# An antibody Fv against a DUF3846 domain

The target was a DUF3846 domain-containing protein from Betaproteobacteria. All structures and binding outcomes described here were predicted computationally, and none was measured.

Target sequence: MLATILYPGGKAESQELPDDEGQRLRLLQDLVGGHLEVVPVPGAQYLVAWEGAKGTTHVVNKAATAMAREAESIPPSDYLAGTVLVVPQGALR

Starting design: VH: QVQLQQSGPRLVRPSQTLSLTCAISGDSISGGVVEYSWIRQSPSRGLEWLGRTFYVLKWIDDYAVSVKSRITVNPDTSRNQFTLQLNSVTPEDTALYYCARTDSRREESSNYFEYWGQGTLVTVSS VL: QSALTQPASVSGSPGQSITISCTGTSSDVGFDNFVSWYQQHPDKAPKVLLYEVSKRPSGVSSRFSGSKSGNTASLTISGLQAEDQADYHCSSYSTNGTDVFGGGTKLTVL

Co-folded model of the target and the binder:
């Protein structure tokens, strides 16, 4: 099960997710920095971000924000910040 | 070793469409999440970012408000290039046009224009 | 008019330090740390000097440093050299999803 890590500076990397659901959730939380915020996007996928990233030391994630706005899953005045993952919907229970 | 090579006409008449091409070598245009942008430069306005395209799940575009109604940036993965189309040009669109891309390698936040084409001076005149 | 305000020109003598300002709004320079600086010699494409306000790409001299306070970012060039004579441009990401540039600054080394 494969995810894409979108770093706030525009770098993207592939990340293989564990099959074990508990390990997978822990990895997702470790990668984004805390409890998950989930934004639906096309192709049966989610954007996954730390719910507390805005208003901290985290910078805007330009790629993830553009994806979320394109999908109309966030308002035009809203944004995603920090590290964001693109995951298949099956990665989340 | 990424290089950007520009091509396109140098003279365009008012009301026509300006079309420029940027060919990429040393990397695939679809090989990762990188931003491919068009930027122009004139003595009166300096550098002006026009728009970009990038791929994550699909090709996504962002355009400057000043040109949003007239601009399209198109990727062409089969030719490893991307294009600018600017409709309904006026003499105010006379500028030196650059294509540019970011470098989205890991380890560093690379959210800046690392690679630039050689520039194409486009004159819009009758 | 450019979205970001830079002085039209600055000058300095070899060995001196100079600072170039870049003033925007809370929606661009003041919003986040996406400020970059570019050097441009005549008839050449711009080349990045700094990104994320103060970070230097590999190969850029430590004589170039950057900072930001509120809506104003600054590029400082220490130990001026003749080859520093060029145009300098700042840029920032804006909250509307676009990038914006300053009007540029011509640096003359006396």
């Amino acid at each position: 099960m494969l995810a894409t890590i979108l770093y706030p500076g525009g770098k993207a990397e592939s990340q293989e997710l564990p099959d074990d659901e508990g390990q997978r959730l822990r990895l997702l939380q470790d990668l984004v920095g805390g409890h998950l915020e989930v934004v639906p996007v096309p192709g049966a996928q989610y954007l996954v971000a730390w719910e507390g990233a805005k208003g901290t030391t985290h910078v805007v994630n330009k790629a993830a924000t553009a994806m979320a706005r394109e999908a109309e899953s966030i308002p035009p005045s809203d944004y995603l910040a920090g590290t964001v993952l693109v995951v298949p919907q099956g990665a989340l229970r | 070793q990424v290089q950007l090579q520009q091509s396109g006409p140098r003279l365009v008449r008012p009301s026509q469409t300006l079309s420029l091409t940027c060919a990429i070598s040393g990397d695939s245009i679809s090989g990762g999440v990188v931003e491919y942008s068009w930027i122009r430069q004139s003595p009166s306005r300096g550098l002006e970012w026009l728009g970009r395209t990038f791929y994550v799940l699909k090709w996504i575009d962002d355009y400057a408000v000043s040109v949003k109604s007239r601009i399209t940036v198109n990727p062409d993965t089969s030719r490893n290039q991307f294009t600018l189309q600017l409709n309904s040009v006026t003499p105010e669109d006379t500028a030196l046009y650059y294509c540019a891309r970011t470098d989205s390698r890991r380890e560093e936040s690379s959210n800046y224009f690392e690679y630039w084409g050689q520039g194409t001076l486009v004159t819009v005149s009758s | 008019q450019s979205a970001l305000t830079q002085p039209a020109s600055v000058s300095g003598s070899p060995g001196q330090s100079i600072t170039i300002s870049c003033t925007g709004t809370s929606s661009d320079v003041g919003f986040d740390n996406f400020v970059s600086w570019y050097q441009q010699h005549p008839d050449k494409a711009p080349k990045v000097l700094l990104y994320e306000v103060s970070k230097r790409p590999s190969g850029v001299s430590s004589r170039f440093s950057g900072s930001k306070s509120g809506n104003t970012a600054s590029l400082t060039i220490s130990g001026l050299q003749a080859e520093d004579q060029a145009d300098y441009h700042c840029s920032s990401y804006s909250t509307n999803g676009t990038d914006v540039f300053g009007g540029g600054t011509k640096l003359t080394v006396l």

Numbering is sequential along each chain. Binder residues are marked VH or VL, and unmarked residues belong to the target.

In the starting design, VH Phe54, Val56, Leu57 and Ile60 covered a hydrophobic patch formed by target Leu6, Ala63, Ala66, Met67 and Val86. Target Lys62 formed salt bridges with VH Glu35 and VL Asp99, and VL aromatic rings gathered around target Val60. CDR-H3 ran alongside target Gly9 to Glu13. This was the first working design, the best so far, on which substitutions were made and judged.

## The Ala12 strand and the surroundings of Lys62

Changing VH glycine 32 to leucine in CDR-H1 left predicted binding unchanged. The leucine rested against Ala12, where glycine had no stable contact, but VH Arg106 lost its packing and its salt bridge with Glu13. These effects may have cancelled, and the substitution was not kept.

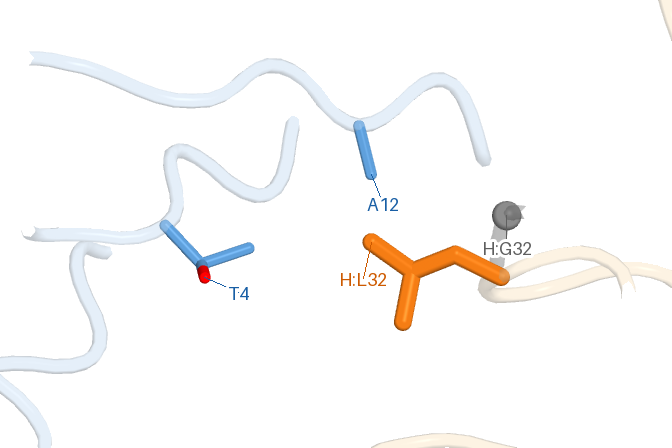
VH glycine 32 to leucine near Thr4 and Ala12, with the old residue gray, the new one orange and the target blue. Only one of the repeated predictions is pictured each time, with dashes for its possible hydrogen bonds; only those that persist from model to model count as bonds in the text.

VL tyrosine 93 to aspartate, in CDR-L3, was computed to be unfavorable. The ring had lain against Val60 and Lys62, and the variant could not be placed reliably. A charge complementary to lysine apparently could not replace that broad surface.

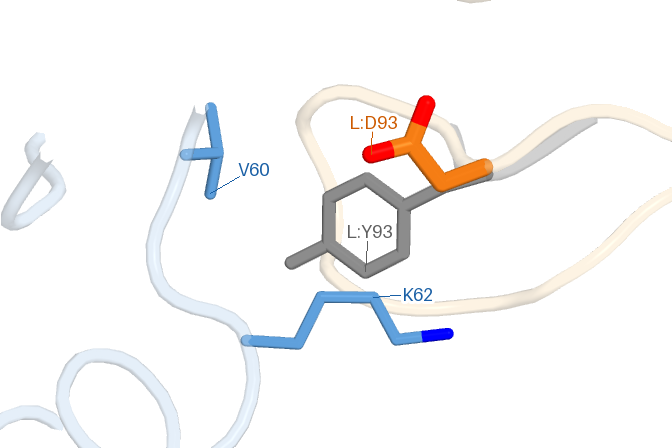
VL tyrosine 93 to aspartate, overlaid on the earlier pose beside Val60 and Lys62.

With VH arginine 105 to tyrosine in CDR-H3, predicted binding stayed about the same. A glancing contact with Lys11 became one with Gly9, and the binder shifted, trading some CDR-H2 contacts for others. Neither side chain appeared to contribute much.

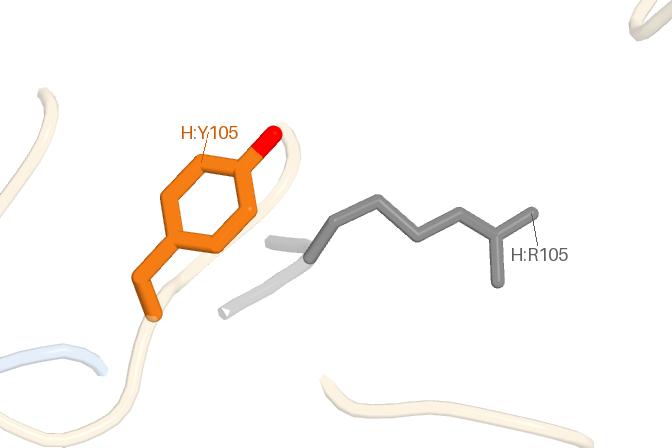
VH arginine 105 to tyrosine, with the old binder overlaid on the new pose.

The next design combined VH glutamate 35 to alanine in CDR-H1 with VH arginine 106 to lysine and serine 109 to threonine in CDR-H3. Predicted binding was greatly reduced, and no dependable pose emerged. Removing the salt bridge from VH Glu35 to Lys62 was a plausible cause, though it was not tested alone.

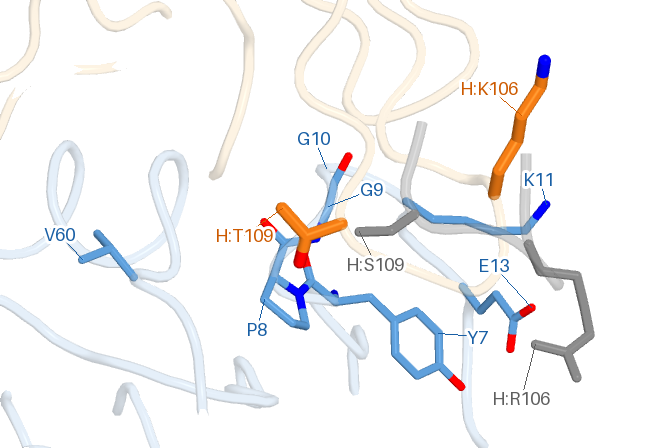
VH arginine 106 to lysine and serine 109 to threonine, overlaid on the earlier pose near target Pro8, Gly9, Lys11 and Glu13.

VH arginine 52 to phenylalanine in CDR-H2, VH arginine 106 to glutamate and VL tyrosine 93 to phenylalanine together reduced predicted binding. VH Phe52 met Ala66 and removed a positive charge near Lys62, while VL Phe93 preserved the ring's contacts. VH Glu106, however, could not pair with Glu13, and VH Leu57 left Met67. No single substitution could be blamed.

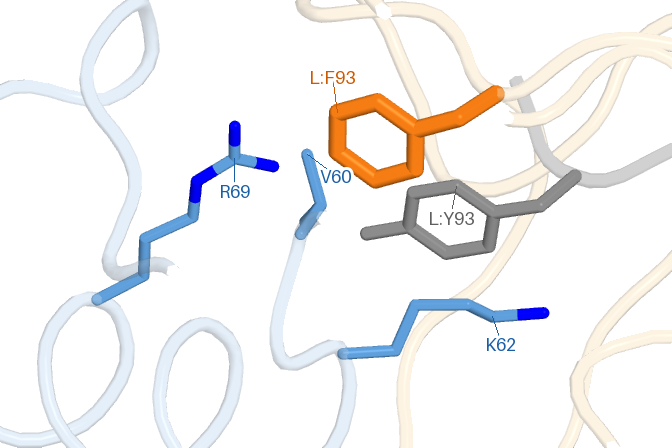
VL tyrosine 93 to phenylalanine beside Val60, Lys62 and Arg69.

Predicted binding was also reduced by VL glycine 97 to aspartate in CDR-L3. The glycine had only brushed Arg69, and the variant's placement was uncertain despite the opposite charges. The loop may have needed glycine's flexibility or small size.

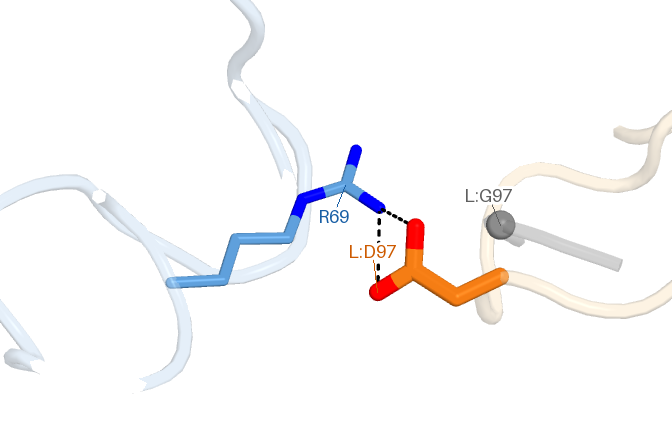
VL glycine 97 to aspartate near Arg69.

VL tyrosine 93 to arginine was computed to be strongly unfavorable, with no reliable pose. It replaced the ring against Val60 and Lys62 with a flexible cation, which the lysine would be expected to repel.

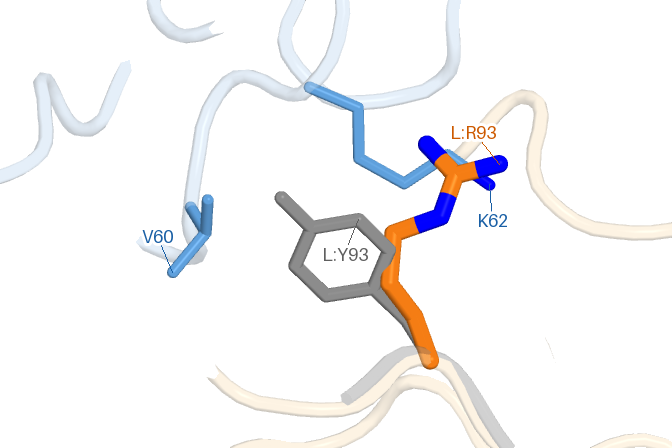
VL tyrosine 93 to arginine, overlaid on the earlier pose beside Val60 and Lys62.

## The Gly9 loop, Val60 and the helix face

In CDR-H3, VH serine 104 to tyrosine sharply reduced predicted binding. Serine had sat just within reach of Gly10 and Lys11, so there may have been no room for a ring, although the variant gave no trustworthy structure to confirm this.

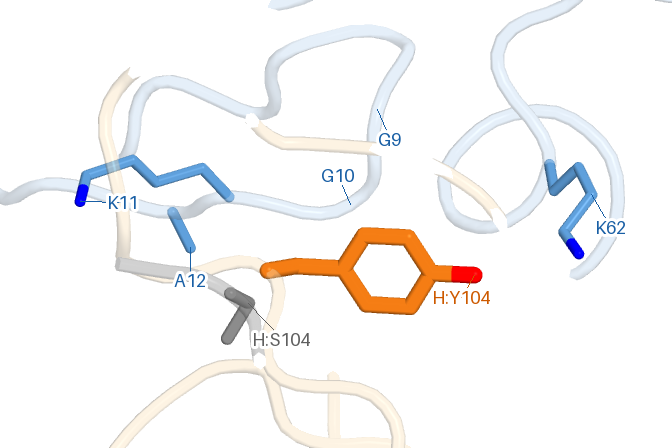
VH serine 104 to tyrosine, overlaid on the earlier pose near Gly10, Lys11 and Lys62.

A design carrying VH arginine 52 to tyrosine, VH phenylalanine 54 to valine and, in CDR-L1, VL phenylalanine 31 to leucine was computed to be highly unfavorable. VH Phe54 had covered Ala63 and Ala66, and VL Phe31 had covered Val60 and Tyr79. Shrinking both rings may have cost packing, but the pose was unresolved and the effects could not be separated.

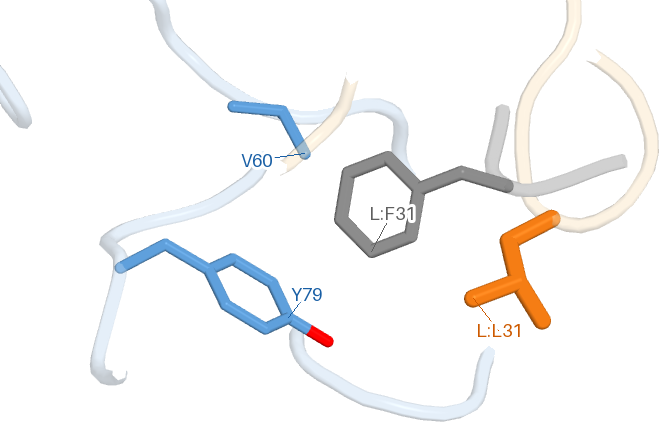
VL phenylalanine 31 to leucine, overlaid on the earlier pose beside Val60 and Tyr79.

Across the three VH loops, valine 33 to leucine, isoleucine 60 to valine and serine 104 to threonine together greatly reduced predicted binding. The original residues had lain at Ala12, at Ala66 and Met67, and near Gly10 and Lys11, respectively. With no credible new pose, the contacts did not explain why such conservative substitutions cost so much.

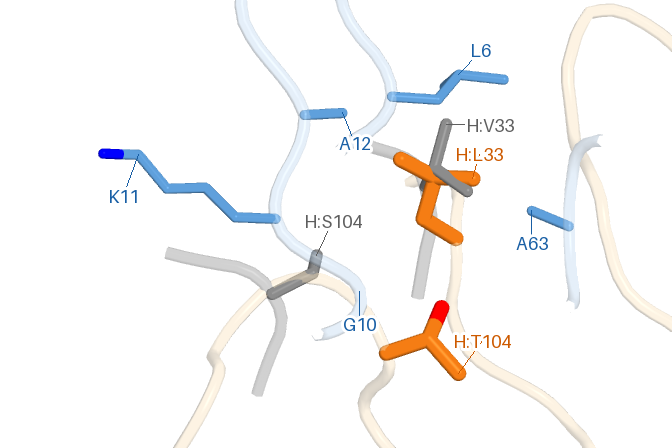
VH valine 33 to leucine and serine 104 to threonine near target Leu6, Gly10, Lys11 and Ala12.

When the substitution was VL tyrosine 93 to threonine, predicted binding was much reduced and the binder's position became uncertain. Threonine offered a hydroxyl but probably could not span Val60 and Lys62. Like aspartate and arginine, it pointed to a need for an aromatic ring here.

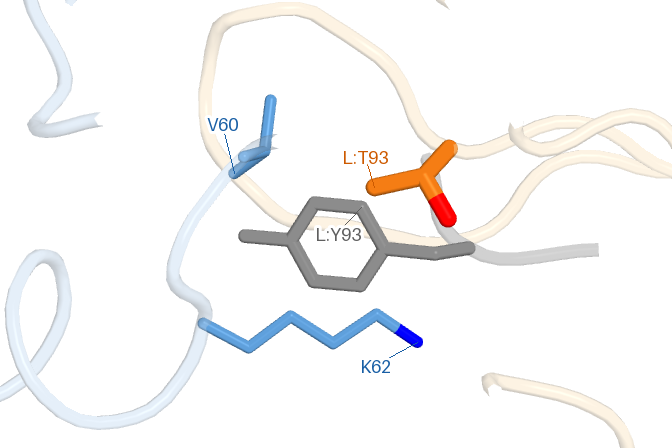
VL tyrosine 93 to threonine beside Val60 and Lys62.

VH isoleucine 60 to tyrosine, in CDR-H2, was computed to be unfavorable. Isoleucine had fitted against Ala66 and Met67 on the helix. The variant had no well-defined pose, perhaps because the longer, more polar side chain suited that surface poorly.

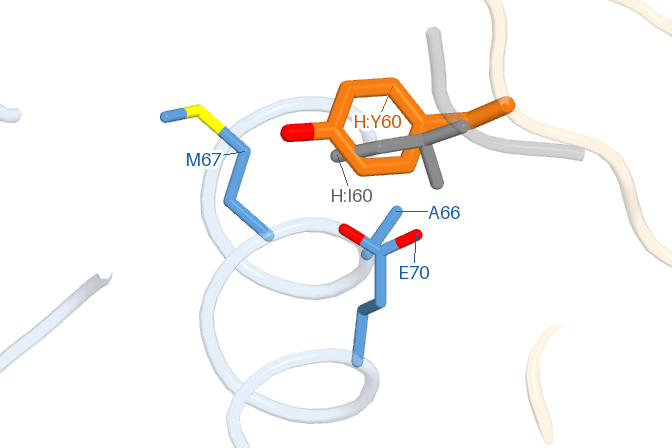
VH isoleucine 60 to tyrosine near Ala66, Met67 and Glu70.

Predicted binding was essentially unchanged by VH glutamate 107 to tyrosine in CDR-H3. Glutamate had made no lasting contact, whereas the ring reached Tyr7 and Pro8, and the loop gained backbone hydrogen bonds to Gly9 and Gly10. VH Arg106 lost its packing against Glu13, and the added contacts brought no net benefit.

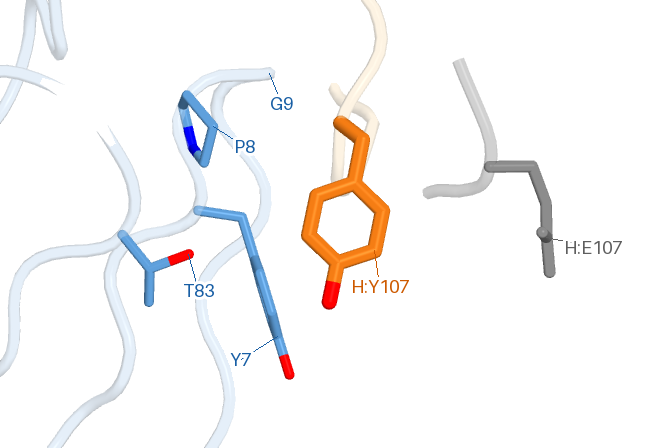
VH glutamate 107 to tyrosine near Tyr7, Pro8, Gly9 and Thr83, with the old binder overlaid on the new pose.

Combining VH leucine 57 to isoleucine, VL aspartate 32 to isoleucine and VL aspartate 99 to glutamate was computed to be very unfavorable. Each altered an existing interaction: respectively, CDR-H2 packing against Met67 and Val86, a CDR-L1 hydrogen bond to the Val60 backbone, and a CDR-L3 salt bridge to Lys62. Any could have mattered, and the complex was not modelled with confidence. The starting design remained the working design.

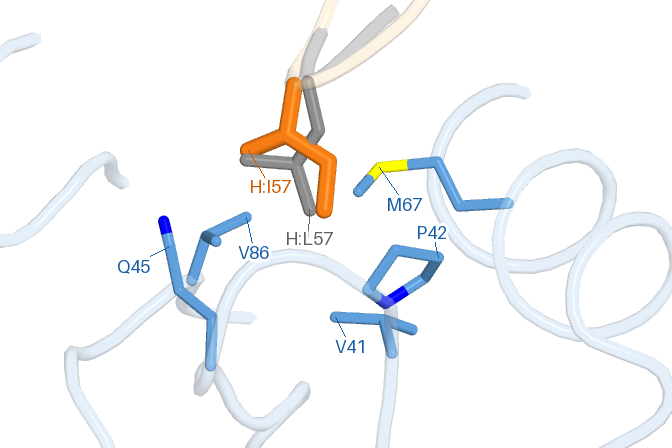
VH leucine 57 to isoleucine, overlaid on the earlier pose near Val41, Met67 and Val86.

## The surface around Ala12 and Leu6

VH glycine 32 to leucine and valine 34 to threonine in CDR-H1, with VL threonine 95 to serine in CDR-L3, greatly improved predicted binding. VH Leu32 again met Ala12 while VH Arg106 released Lys11 and Glu13. VH position 34 made no consistent contact before or after, and VL Ser95 kept the backbone hydrogen bond to Arg69. Because the leucine alone had been neutral, the gain presumably required at least one other substitution, for reasons the contacts did not reveal. All three entered the working design.

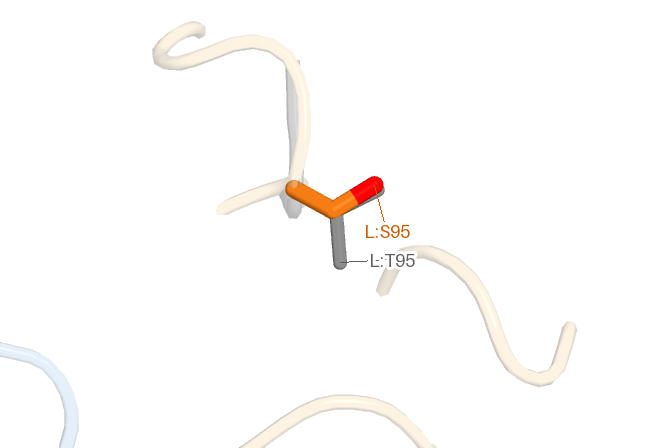
VL threonine 95 to serine in close-up.

On that background, VH valine 56 to leucine in CDR-H2 was computed to be strongly favorable. Leucine retained the contacts with Leu6 and Met67 and added Ala63, while VH Leu57 gained Val41 and VH Lys58 gained Met67. VH Val33 lost a contact with Lys11. The extra carbon probably filled the hydrophobic patch more completely, and this became the working design.

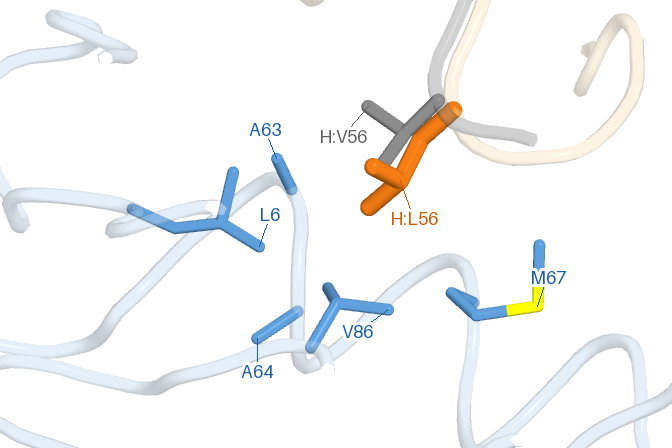
VH valine 56 to leucine among Leu6, Ala63, Ala64, Met67 and Val86.

Adding VH valine 33 to leucine, VH serine 104 to aspartate and VL aspartate 32 to tryptophan reduced predicted binding. VH Leu33 exchanged Ala63 for Leu6, Gly10 and Ala12, and VH Asp104 lost the serine's faint contacts. VL Trp32 reached Tyr79 but gave up Val59 and the hydrogen bond to the Val60 backbone. That polar loss may have outweighed the new packing, though it was not isolated.

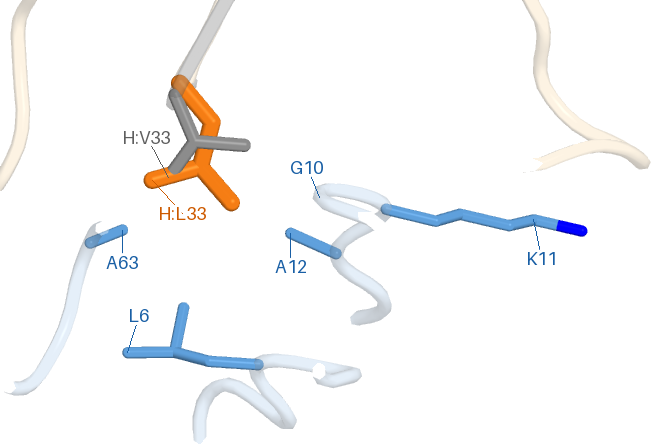
VH valine 33 to leucine near Leu6, Gly10, Lys11, Ala12 and Ala63.

VH leucine 32 to arginine was computed to be unfavorable. Packing against Ala12 gave way to hydrogen bonds with Thr4 and Ser14, and the contacts of VH Leu57 with Val41 and VH Lys58 with Met67 disappeared. Hydrogen bonds that compete with water may have been poor compensation.

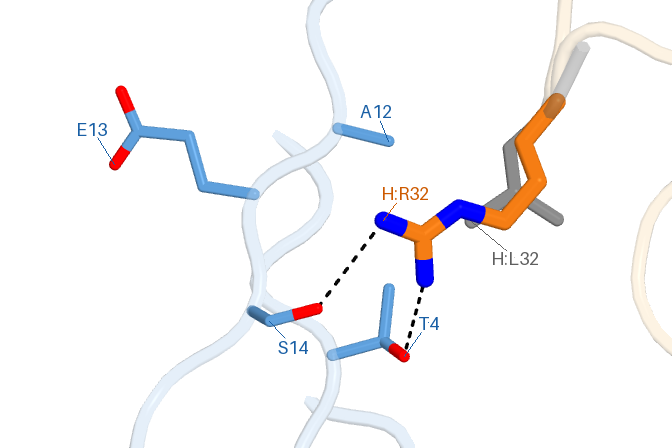
VH leucine 32 to arginine near Thr4, Ala12, Glu13 and Ser14.

## The whole interface

The best design carried VH glycine 32 to leucine, valine 34 to threonine and valine 56 to leucine, plus VL threonine 95 to serine. Its interface was modelled with confidence, and predicted binding was greatly improved over the start.

Final design: VH: QVQLQQSGPRLVRPSQTLSLTCAISGDSISGLVTEYSWIRQSPSRGLEWLGRTFYLLKWIDDYAVSVKSRITVNPDTSRNQFTLQLNSVTPEDTALYYCARTDSRREESSNYFEYWGQGTLVTVSS VL: QSALTQPASVSGSPGQSITISCTGTSSDVGFDNFVSWYQQHPDKAPKVLLYEVSKRPSGVSSRFSGSKSGNTASLTISGLQAEDQADYHCSSYSSNGTDVFGGGTKLTVL

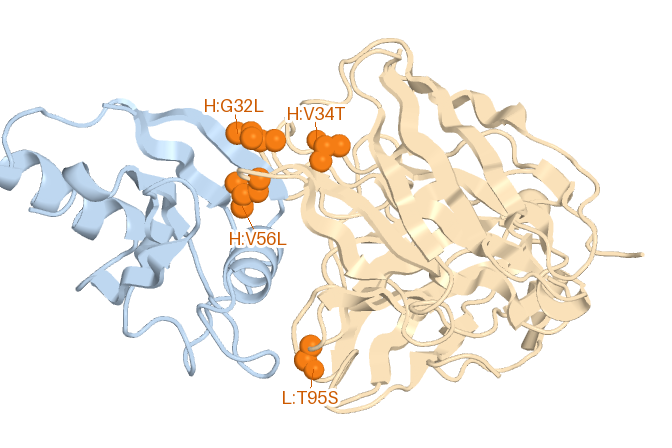
The final complex, with the target pale blue, the binder pale orange and side chains that differ from the start as orange spheres.

The predictions favored closely fitted hydrophobic side chains over Leu6, Ala63, Ala66 and Met67. Leucine at VH 56 had the clearest support, alongside the retained VH Phe54, Leu57 and Ile60. Against Ala12, leucine at VH 32 was preferred to arginine, but was part of a gain only with VH Thr34 and VL Ser95.

Around Val60 and Lys62, the predictions favored an aromatic ring at VL 93. They also supported keeping the VH Glu35 salt bridge, the VL Asp32 hydrogen bond and the VL Phe31 ring, though only through combined substitutions. They disfavored nonaromatic residues at VL 93, tyrosine at VH 60 or 104, and aspartate at VL 97, and gave no reward for extra rings at VH 105 or 107.